User: The target is a polymerase beta nucleotidyltransferase domain-containing protein from Candidatus Uhrbacteria, possibly just one domain: MKRDVILDSIRRLIQSELPEAEESYLFGSWAKGSAVPTSDIDIAVAGQCLLDEKKISSLRRLLETIPTLRKIDLIDLGRVDAAFREEILKHAKPL

The starting binder is a nanobody: QVKLQESGGGLVQPGGSLRLSCASSVPISSFYAMGWYRQAPGKQRELVAGIFSVGITIYADSVKGRFTISRDDAKNTVFLQMNSLTTEDTAVYYCNAARVEGGEVYHYWGQGTQVTVSS

Co-folded model of the target and the binder:
Amino acid sequence: MKRDVILDSIRRLIQSELPEAEESYLFGSWAKGSAVPTSDIDIAVAGQCLLDEKKISSLRRLLETIPTLRKIDLIDLGRVDAAFREEILKHAKPL
Amino acid sequence: QVKLQESGGGLVQPGGSLRLSCASSVPISSFYAMGWYRQAPGKQRELVAGIFSVGITIYADSVKGRFTISRDDAKNTVFLQMNSLTTEDTAVYYCNAARVEGGEVYHYWGQGTQVTVSS
């Protein structure tokens, strides 16, 4: 499965299952252009308020249904401080 | 109550290595994320490296390839392996952890450990 199809599937699941996530980003090696084909896909989300942990957990399980061998990681930017968030976003790409 | 204690700082020559430890009084599995920050005199505190409970690591550009963050849940400890040190790495290094309790995010800080890189 091509990267663009995987990323589109991730975007659609976030929109349907976590609409409170007003921002979503690809970060890590895929966003920096240093990924190999088997690299994990790192996704960050943020809302106006802290996102519901149960919804995040459910979304993580749904992301596992995307037909790829790559691990898809999901984190909430609302749970780290500003300096940590700034570093994540430095090379991030809007999803 | 959550307590974080850093150790492993000291004086080292340029090109040398140090390993910092951050011991937690509670299981580190209870934290959403932990990180190492540093502050040099006259500068703002900056993130050096971070690790999420799900295993994702991040690094500041200035330390990537030289520093490695890792965790040992059995020891309730997070480590920072610092290689190829330069004088620009001289700072107080702080451990931080983030935990969600009752819908609020709480941050916990250690007291810091001094790292001095000098010939």
């Amino acid at each position: 499965m091509k990267r663009d199809v995987i990323l589109d599937s991730i975007r659609r699941l976030i929109q349907s299952e976590l609409p409170e996530a007003e921002e979503s980003y690809l970060f890590g090696s895929w966003a920096k252009g240093s990924a190999v084909p088997t690299s994990d896909i790192d996704i960050a989300v943020a809302g106006q308020c802290l996102l519901d942990e149960k919804k995040i957990s459910s979304l993580r399980r749904l992301l596992e249904t995307i037909p790829t061998l790559r691990k898809i990681d999901l984190i909430d930017l609302g749970r780290v401080d500003a300096a940590f968030r700034e570093e994540i976003l430095k090379h991030a790409k809007p999803l | 109550q959550v307590k974080l204690q850093e150790s492993g700082g000291g004086l080292v020559q340029p090109g040398g290595s140090l390993r910092l430890s951050c011991a937690s009084s509670v299981p580190i599995s209870s934290f959403y994320a932990m990180g190492w920050y540093r502050q040099a005199p006259g500068k703002q505190r900056e993130l050096v490296a971070g690790i999420f409970s799900v295993g994702i690591t991040i690094y500041a550009d200035s330390v990537k390839g030289r520093f490695t963050i890792s965790r040992d849940d059995a020891k309730n400890t997070v480590f920072l392996q610092m290689n190829s040190l330069t004088t620009e790495d001289t700072a107080v290094y702080y451990c931080n952890a983030a935990r969600v309790e009752g819908g609020e995010v709480y941050h916990y800080w250690g007291q810091g450990t001094q790292v001095t890189v000098s010939s």

Where does it sit?

Expert: It covers a hydrophobic target patch of Phe27, Ile75, Val80, Phe84 and Ile88, bordered by charged residues including Arg79 and Asp81. Numbering is sequential along each chain. All structures and outcomes here are computed, not measured. Each step swaps binder residues in the best design so far, the reference.

User: What about Tyr32 to Leu with Ile56 to Leu? In CDR1, Tyr32 touches target Ile75, Arg79 and Val80 and hydrogen-bonds to Asp76's backbone. In CDR2, Ile56 meets target Phe27 and Asp73.

Expert: The pair scores below the reference. Of those target partners, Leu32 keeps only Arg79 and Leu56 only Phe27, so either swap may thin the interface.

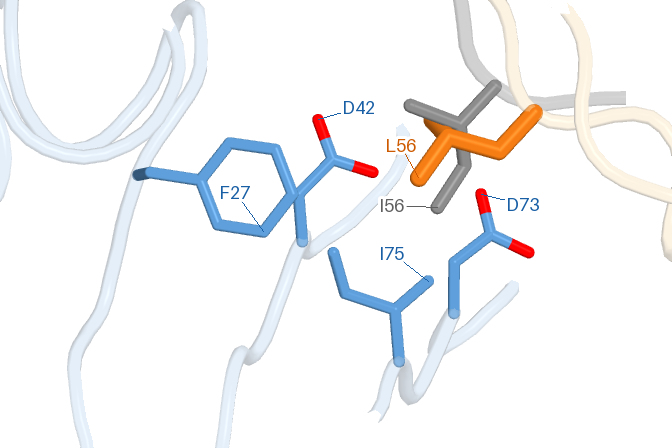
Ile56 to Leu near target Phe27, Asp42 and Asp73, with the old side chain gray, the new orange and the target blue. In every panel, a dashed line is a polar contact in that particular model; the discussion ignores those that don't recur across predictions.

User: And Gly50 to Ile with Val54 to Trp, in CDR2? Gly50 grazes target Phe84, and Val54 grazes target Arg60, Lys71 and Ile75.

Expert: This is predicted to bind far more weakly. No reliable pose emerges, perhaps because the added bulk does not fit.

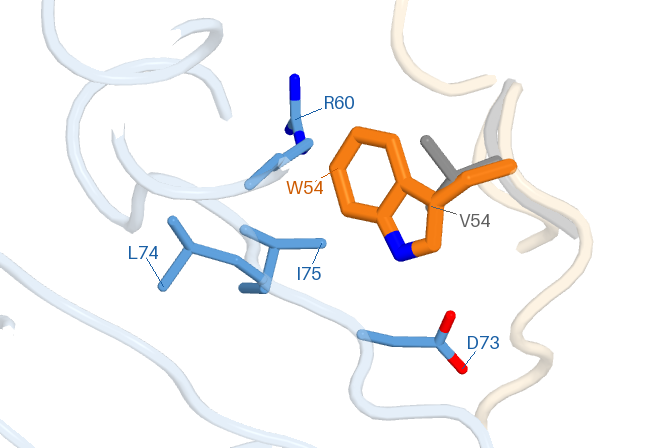
Val54 to Trp, overlaid on the reference pose, near target Arg60, Asp73 and Ile75.

User: Tyr32 to Trp with Ile58 to Arg? Tyr32 holds target Asp76, while CDR2's Ile58 lies against target Phe27, Phe84, Glu87 and Ile88.

Expert: It scores far below the reference, with no dependable placement. A charge in the hydrophobic patch or an oversized ring could be responsible.

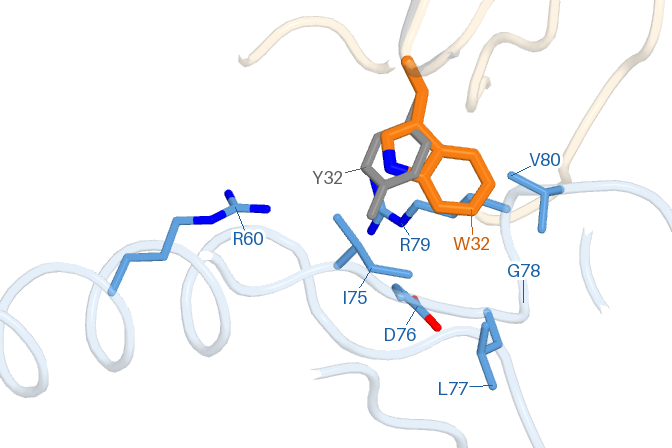
Tyr32 to Trp, overlaid on the reference pose, near target Asp76, Arg79 and Val80.

User: Ile51 to Phe with Gly102 to Arg? Ile51 in CDR2 brushes target Phe84; Gly102 in CDR3 has no stable partner.

Expert: These swaps are expected to enhance affinity, and both enter the reference. Neither gains a contact, so the effect may be indirect. Binder Val54 gains a backbone hydrogen bond to target Lys71, and binder Tyr37 trades its bond to target Asp81 for packing against Ala83 and Phe84.

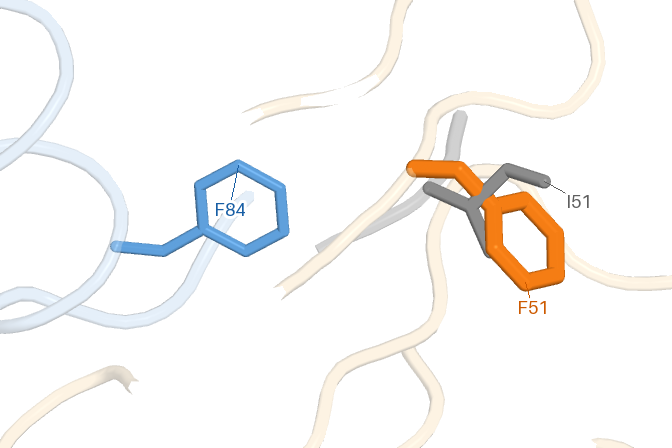
Ile51 to Phe near target Phe84.

User: Ile56 to Val with Ile58 to Met? Both touch target Phe27; the first also reaches Asp42 and Asp73, the second Phe84, Glu87 and Ile88.

Expert: Much weaker binding is predicted, and the pose is uncertain. Both replacements are hydrophobic, which suggests that shape matters too.

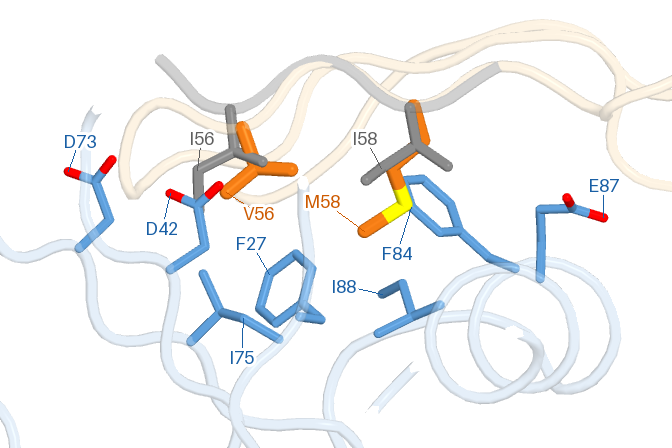
Ile56 to Val and Ile58 to Met, overlaid on the reference pose, near target Phe27 and Phe84.

User: Tyr32 to Trp with Ile58 to Leu? Tyr32 rests against target Arg79 and Val80, Ile58 against the hydrophobic patch.

Expert: This scores far below the reference and lacks a convincing pose. No charge is added this time, so the larger ring or altered branching may be at fault.

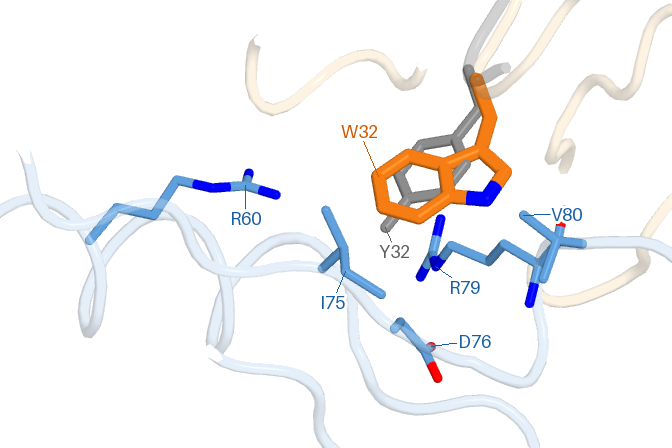
Tyr32 to Trp, overlaid on the reference pose, near target Asp76 and Arg79.

User: Phe52 to Ile alone? This CDR2 ring contacts target Ile75, Val80, Phe84 and Ile88.

Expert: The swap is expected to reduce affinity. Ile52 misses target Ile88, and binder Ile56 loses target Asp42. The ring probably spans the patch better.

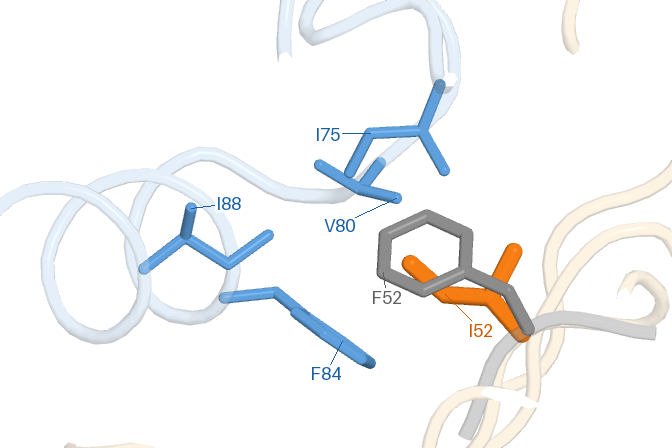
Phe52 to Ile among target Ile75, Val80, Phe84 and Ile88.

User: Val54 to Pro? The valine's backbone hydrogen-bonds to target Lys71.

Expert: It is predicted to bind much more weakly, without a trustworthy pose. Proline restricts the backbone and lacks an amide hydrogen, which may disturb this loop.

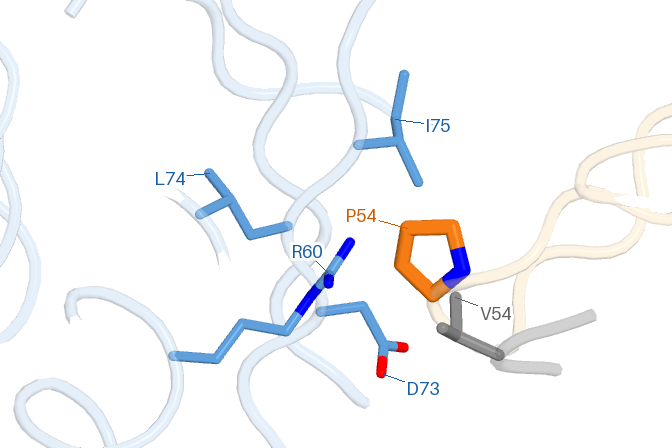
Val54 to Pro, overlaid on the reference pose, near target Arg60 and Asp73.

User: Val100 to Ser? This CDR3 valine leans on target Arg79.

Expert: Tighter binding is predicted, and Ser100 joins the reference. It hydrogen-bonds to target Glu53 and Arg79, so a small polar group seems to suit this charged edge.

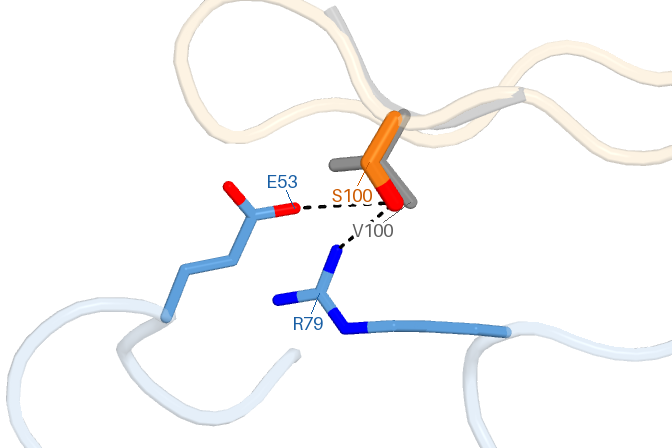
Val100 to Ser beside target Glu53 and Arg79.

User: Tyr59 to His, in CDR2? The tyrosine only skims target Glu87.

Expert: It scores about level with the reference and is not kept. His59 is similarly peripheral, which may explain the tolerance, although binder Ile58 loses contact with target Glu87 and Ile88.

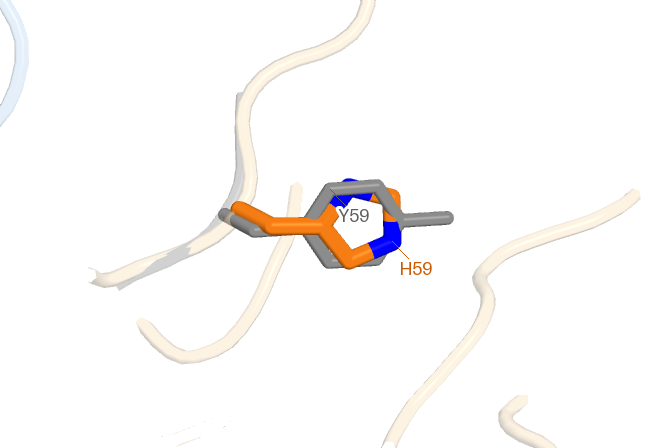
Tyr59 to His, with no target residue close enough to draw.

User: Tyr32 to Lys with Tyr59 to Arg? The first tyrosine bonds to target Asp76; the second skims Glu87.

Expert: Together they are expected to reduce affinity sharply. The placement is unreliable, so contacts cannot explain it, though losing Tyr32 is a plausible cause.

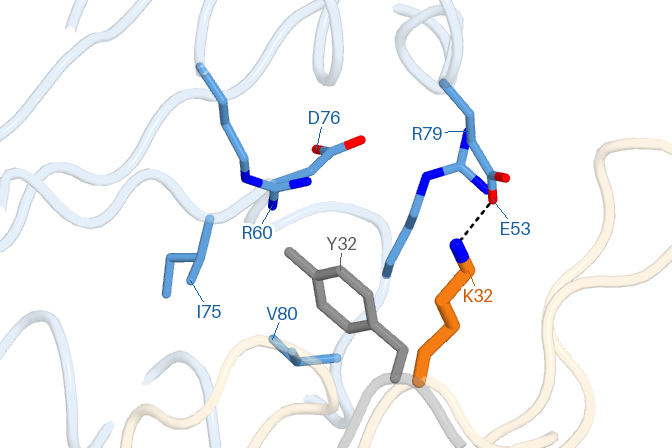
Tyr32 to Lys near target Arg60, Asp76 and Arg79.

User: Tyr32 to Phe with Phe51 to Tyr? Tyr32 engages target Asp76, Arg79 and Val80, while Phe51 hardly reaches target Phe84.

Expert: The result scores far below the reference. Phe32 keeps only target Arg79, and Tyr51 stays marginal. The missing hydroxyl likely costs the Asp76 bond, but either swap could contribute.

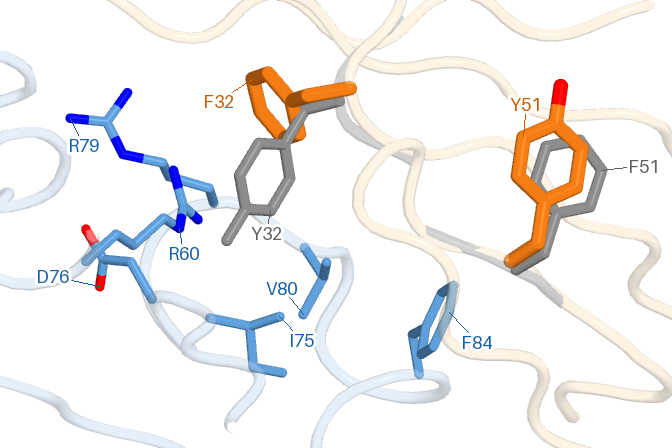
Tyr32 to Phe and Phe51 to Tyr near target Asp76, Arg79 and Phe84.

User: From those same contacts, what about Tyr32 to Lys with Phe51 to Tyr?

Expert: Predicted binding is far weaker, with no settled pose. Lysine may sit poorly beside target Arg79, though this step does not isolate it.

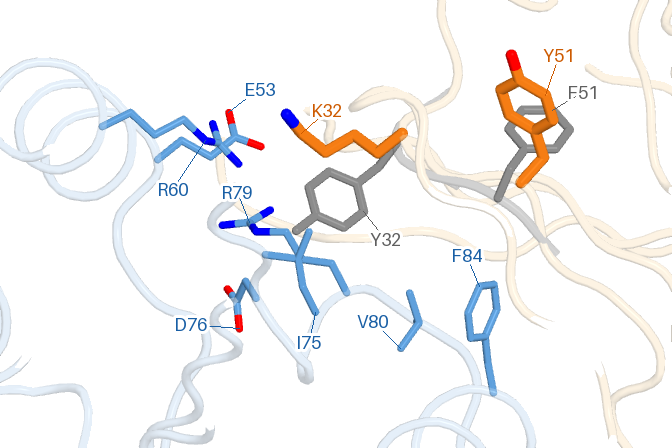
Tyr32 to Lys and Phe51 to Tyr, overlaid on the reference pose, near target Arg79 and Phe84.

User: Phe31 to Leu with Gly103 to Glu? Phe31 in CDR1 has no lasting contact, and Gly103 in CDR3 grazes target Leu50.

Expert: This scores above the reference, and both swaps carry forward. Leu31 has no steady partner, and Glu103 sits near the like-charged target Asp52. However, binder Arg102 gains a salt bridge to Asp52 and a backbone bond with target Glu53. Binder Glu101's backbone also bonds to target Arg79, while Ser100 releases Glu53. A resettled CDR3 may outweigh the repulsion.

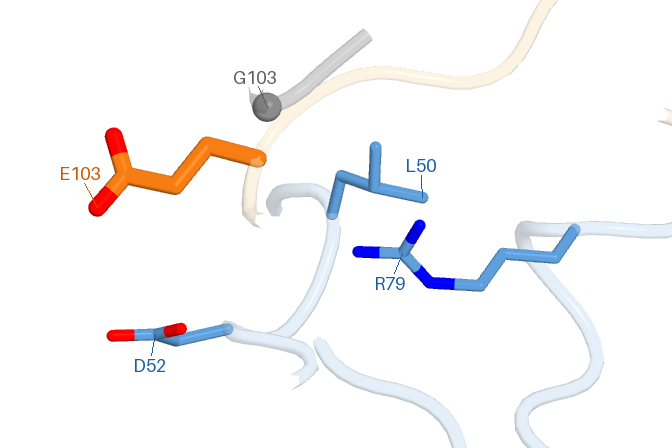
Gly103 to Glu near target Leu50, Asp52 and Arg79.

User: Gly50 to Pro? The glycine scarcely meets target Phe84.

Expert: That is expected to reduce affinity greatly, and no clear pose results. As with isoleucine, there may be too little room, or the backbone may need glycine's freedom.

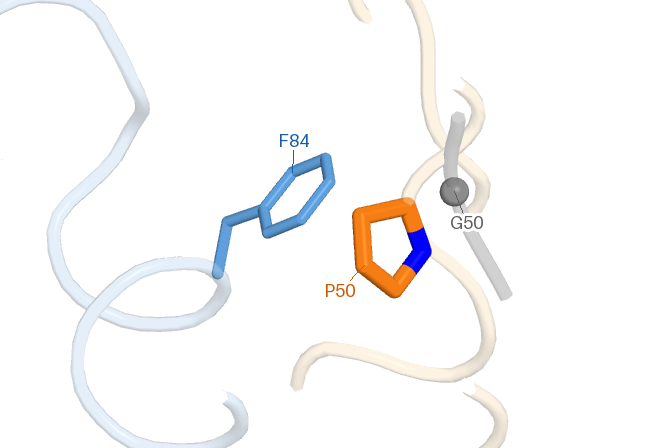
Gly50 to Pro, overlaid on the reference pose, near target Phe84.

User: Ser100 to His with Glu104 to Leu? Both CDR3 residues hydrogen-bond to target Arg79, Glu104 through its backbone.

Expert: The pair scores far below the reference. His100 presses against target Glu53 and Arg79, Leu104 brushes target Leu50, and both bonds vanish. So do binder Glu101's bond and Arg102's salt bridge, suggesting that the loop's polar contacts depend on one another.

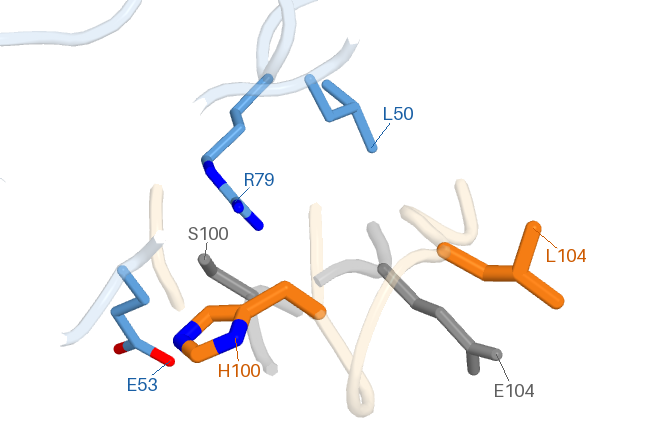
Ser100 to His and Glu104 to Leu near target Leu50, Glu53 and Arg79.

User: Tyr32 to Thr alone? The tyrosine still contacts target Asp76, Arg79 and Val80.

Expert: The variant is predicted to bind far more weakly. Thr32 merely grazes target Arg79, and binder Arg102 loses target Glu53 and Lys54. This isolates position 32, where a hydroxyl apparently needs the ring's reach.

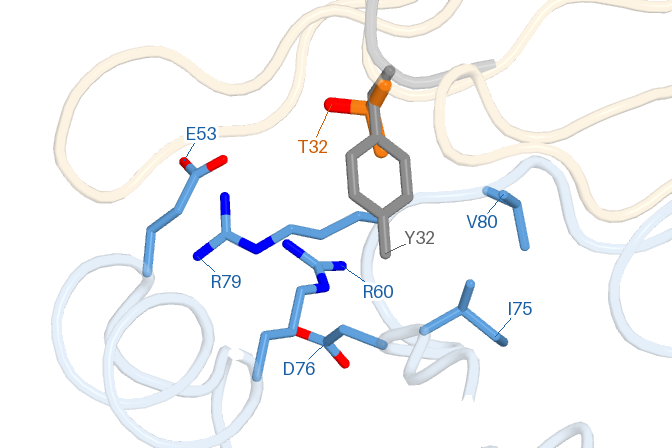
Tyr32 to Thr near target Asp76, Arg79 and Val80.

User: Ile56 to Trp with Glu104 to Ala? Ile56 touches target Phe27, Asp42 and Asp73; Glu104's backbone bonds to target Arg79.

Expert: It scores far below the reference. Ala104 keeps the backbone bond. Trp56 gains a hydrogen bond to target Asp42 but loses Asp73, and binder Ile58 leaves target Phe27, possibly crowded out.

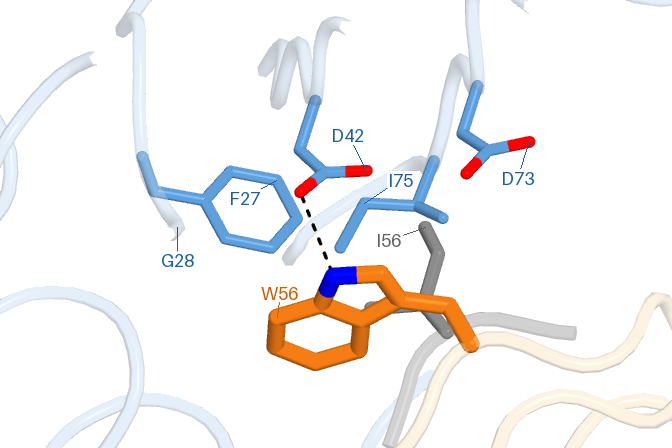
Ile56 to Trp near target Phe27, Asp42 and Asp73.

User: Which design is best overall?

Expert: It combines Phe31 to Leu, Ile51 to Phe, Val100 to Ser, Gly102 to Arg and Gly103 to Glu, and scores far above the start, with a confidently predicted interface: QVKLQESGGGLVQPGGSLRLSCASSVPISSLYAMGWYRQAPGKQRELVAGFFSVGITIYADSVKGRFTISRDDAKNTVFLQMNSLTTEDTAVYYCNAARSEREEVYHYWGQGTQVTVSS

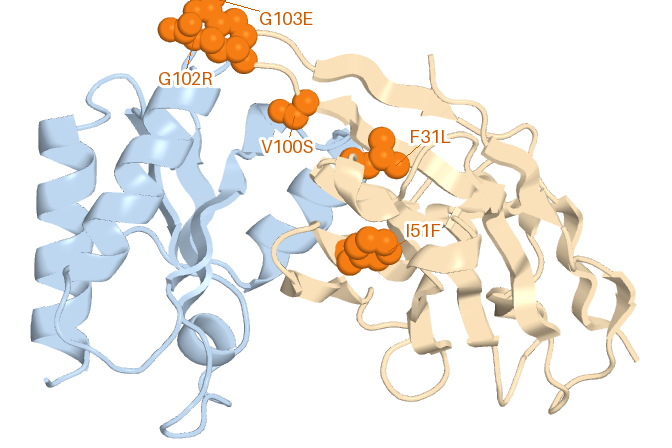
The final complex, with the target pale blue, the binder pale orange and changed side chains as orange spheres.

User: What does this target want from a binder?

Expert: The predictions favor tyrosine at binder position 32, reaching target Asp76's backbone. Over the hydrophobic patch they favor an aromatic Phe52 and, judging from paired swaps, isoleucines at 56 and 58. At the charged edge they favor a small polar Ser100, CDR3 backbone bonds to target Arg79, and Arg102 paired with target Asp52.

They argue against replacing the binder's Tyr32 or Gly50 and against proline at 54. Less certainly, they disfavor extra bulk at 54, 56 or 100 and charge at 58.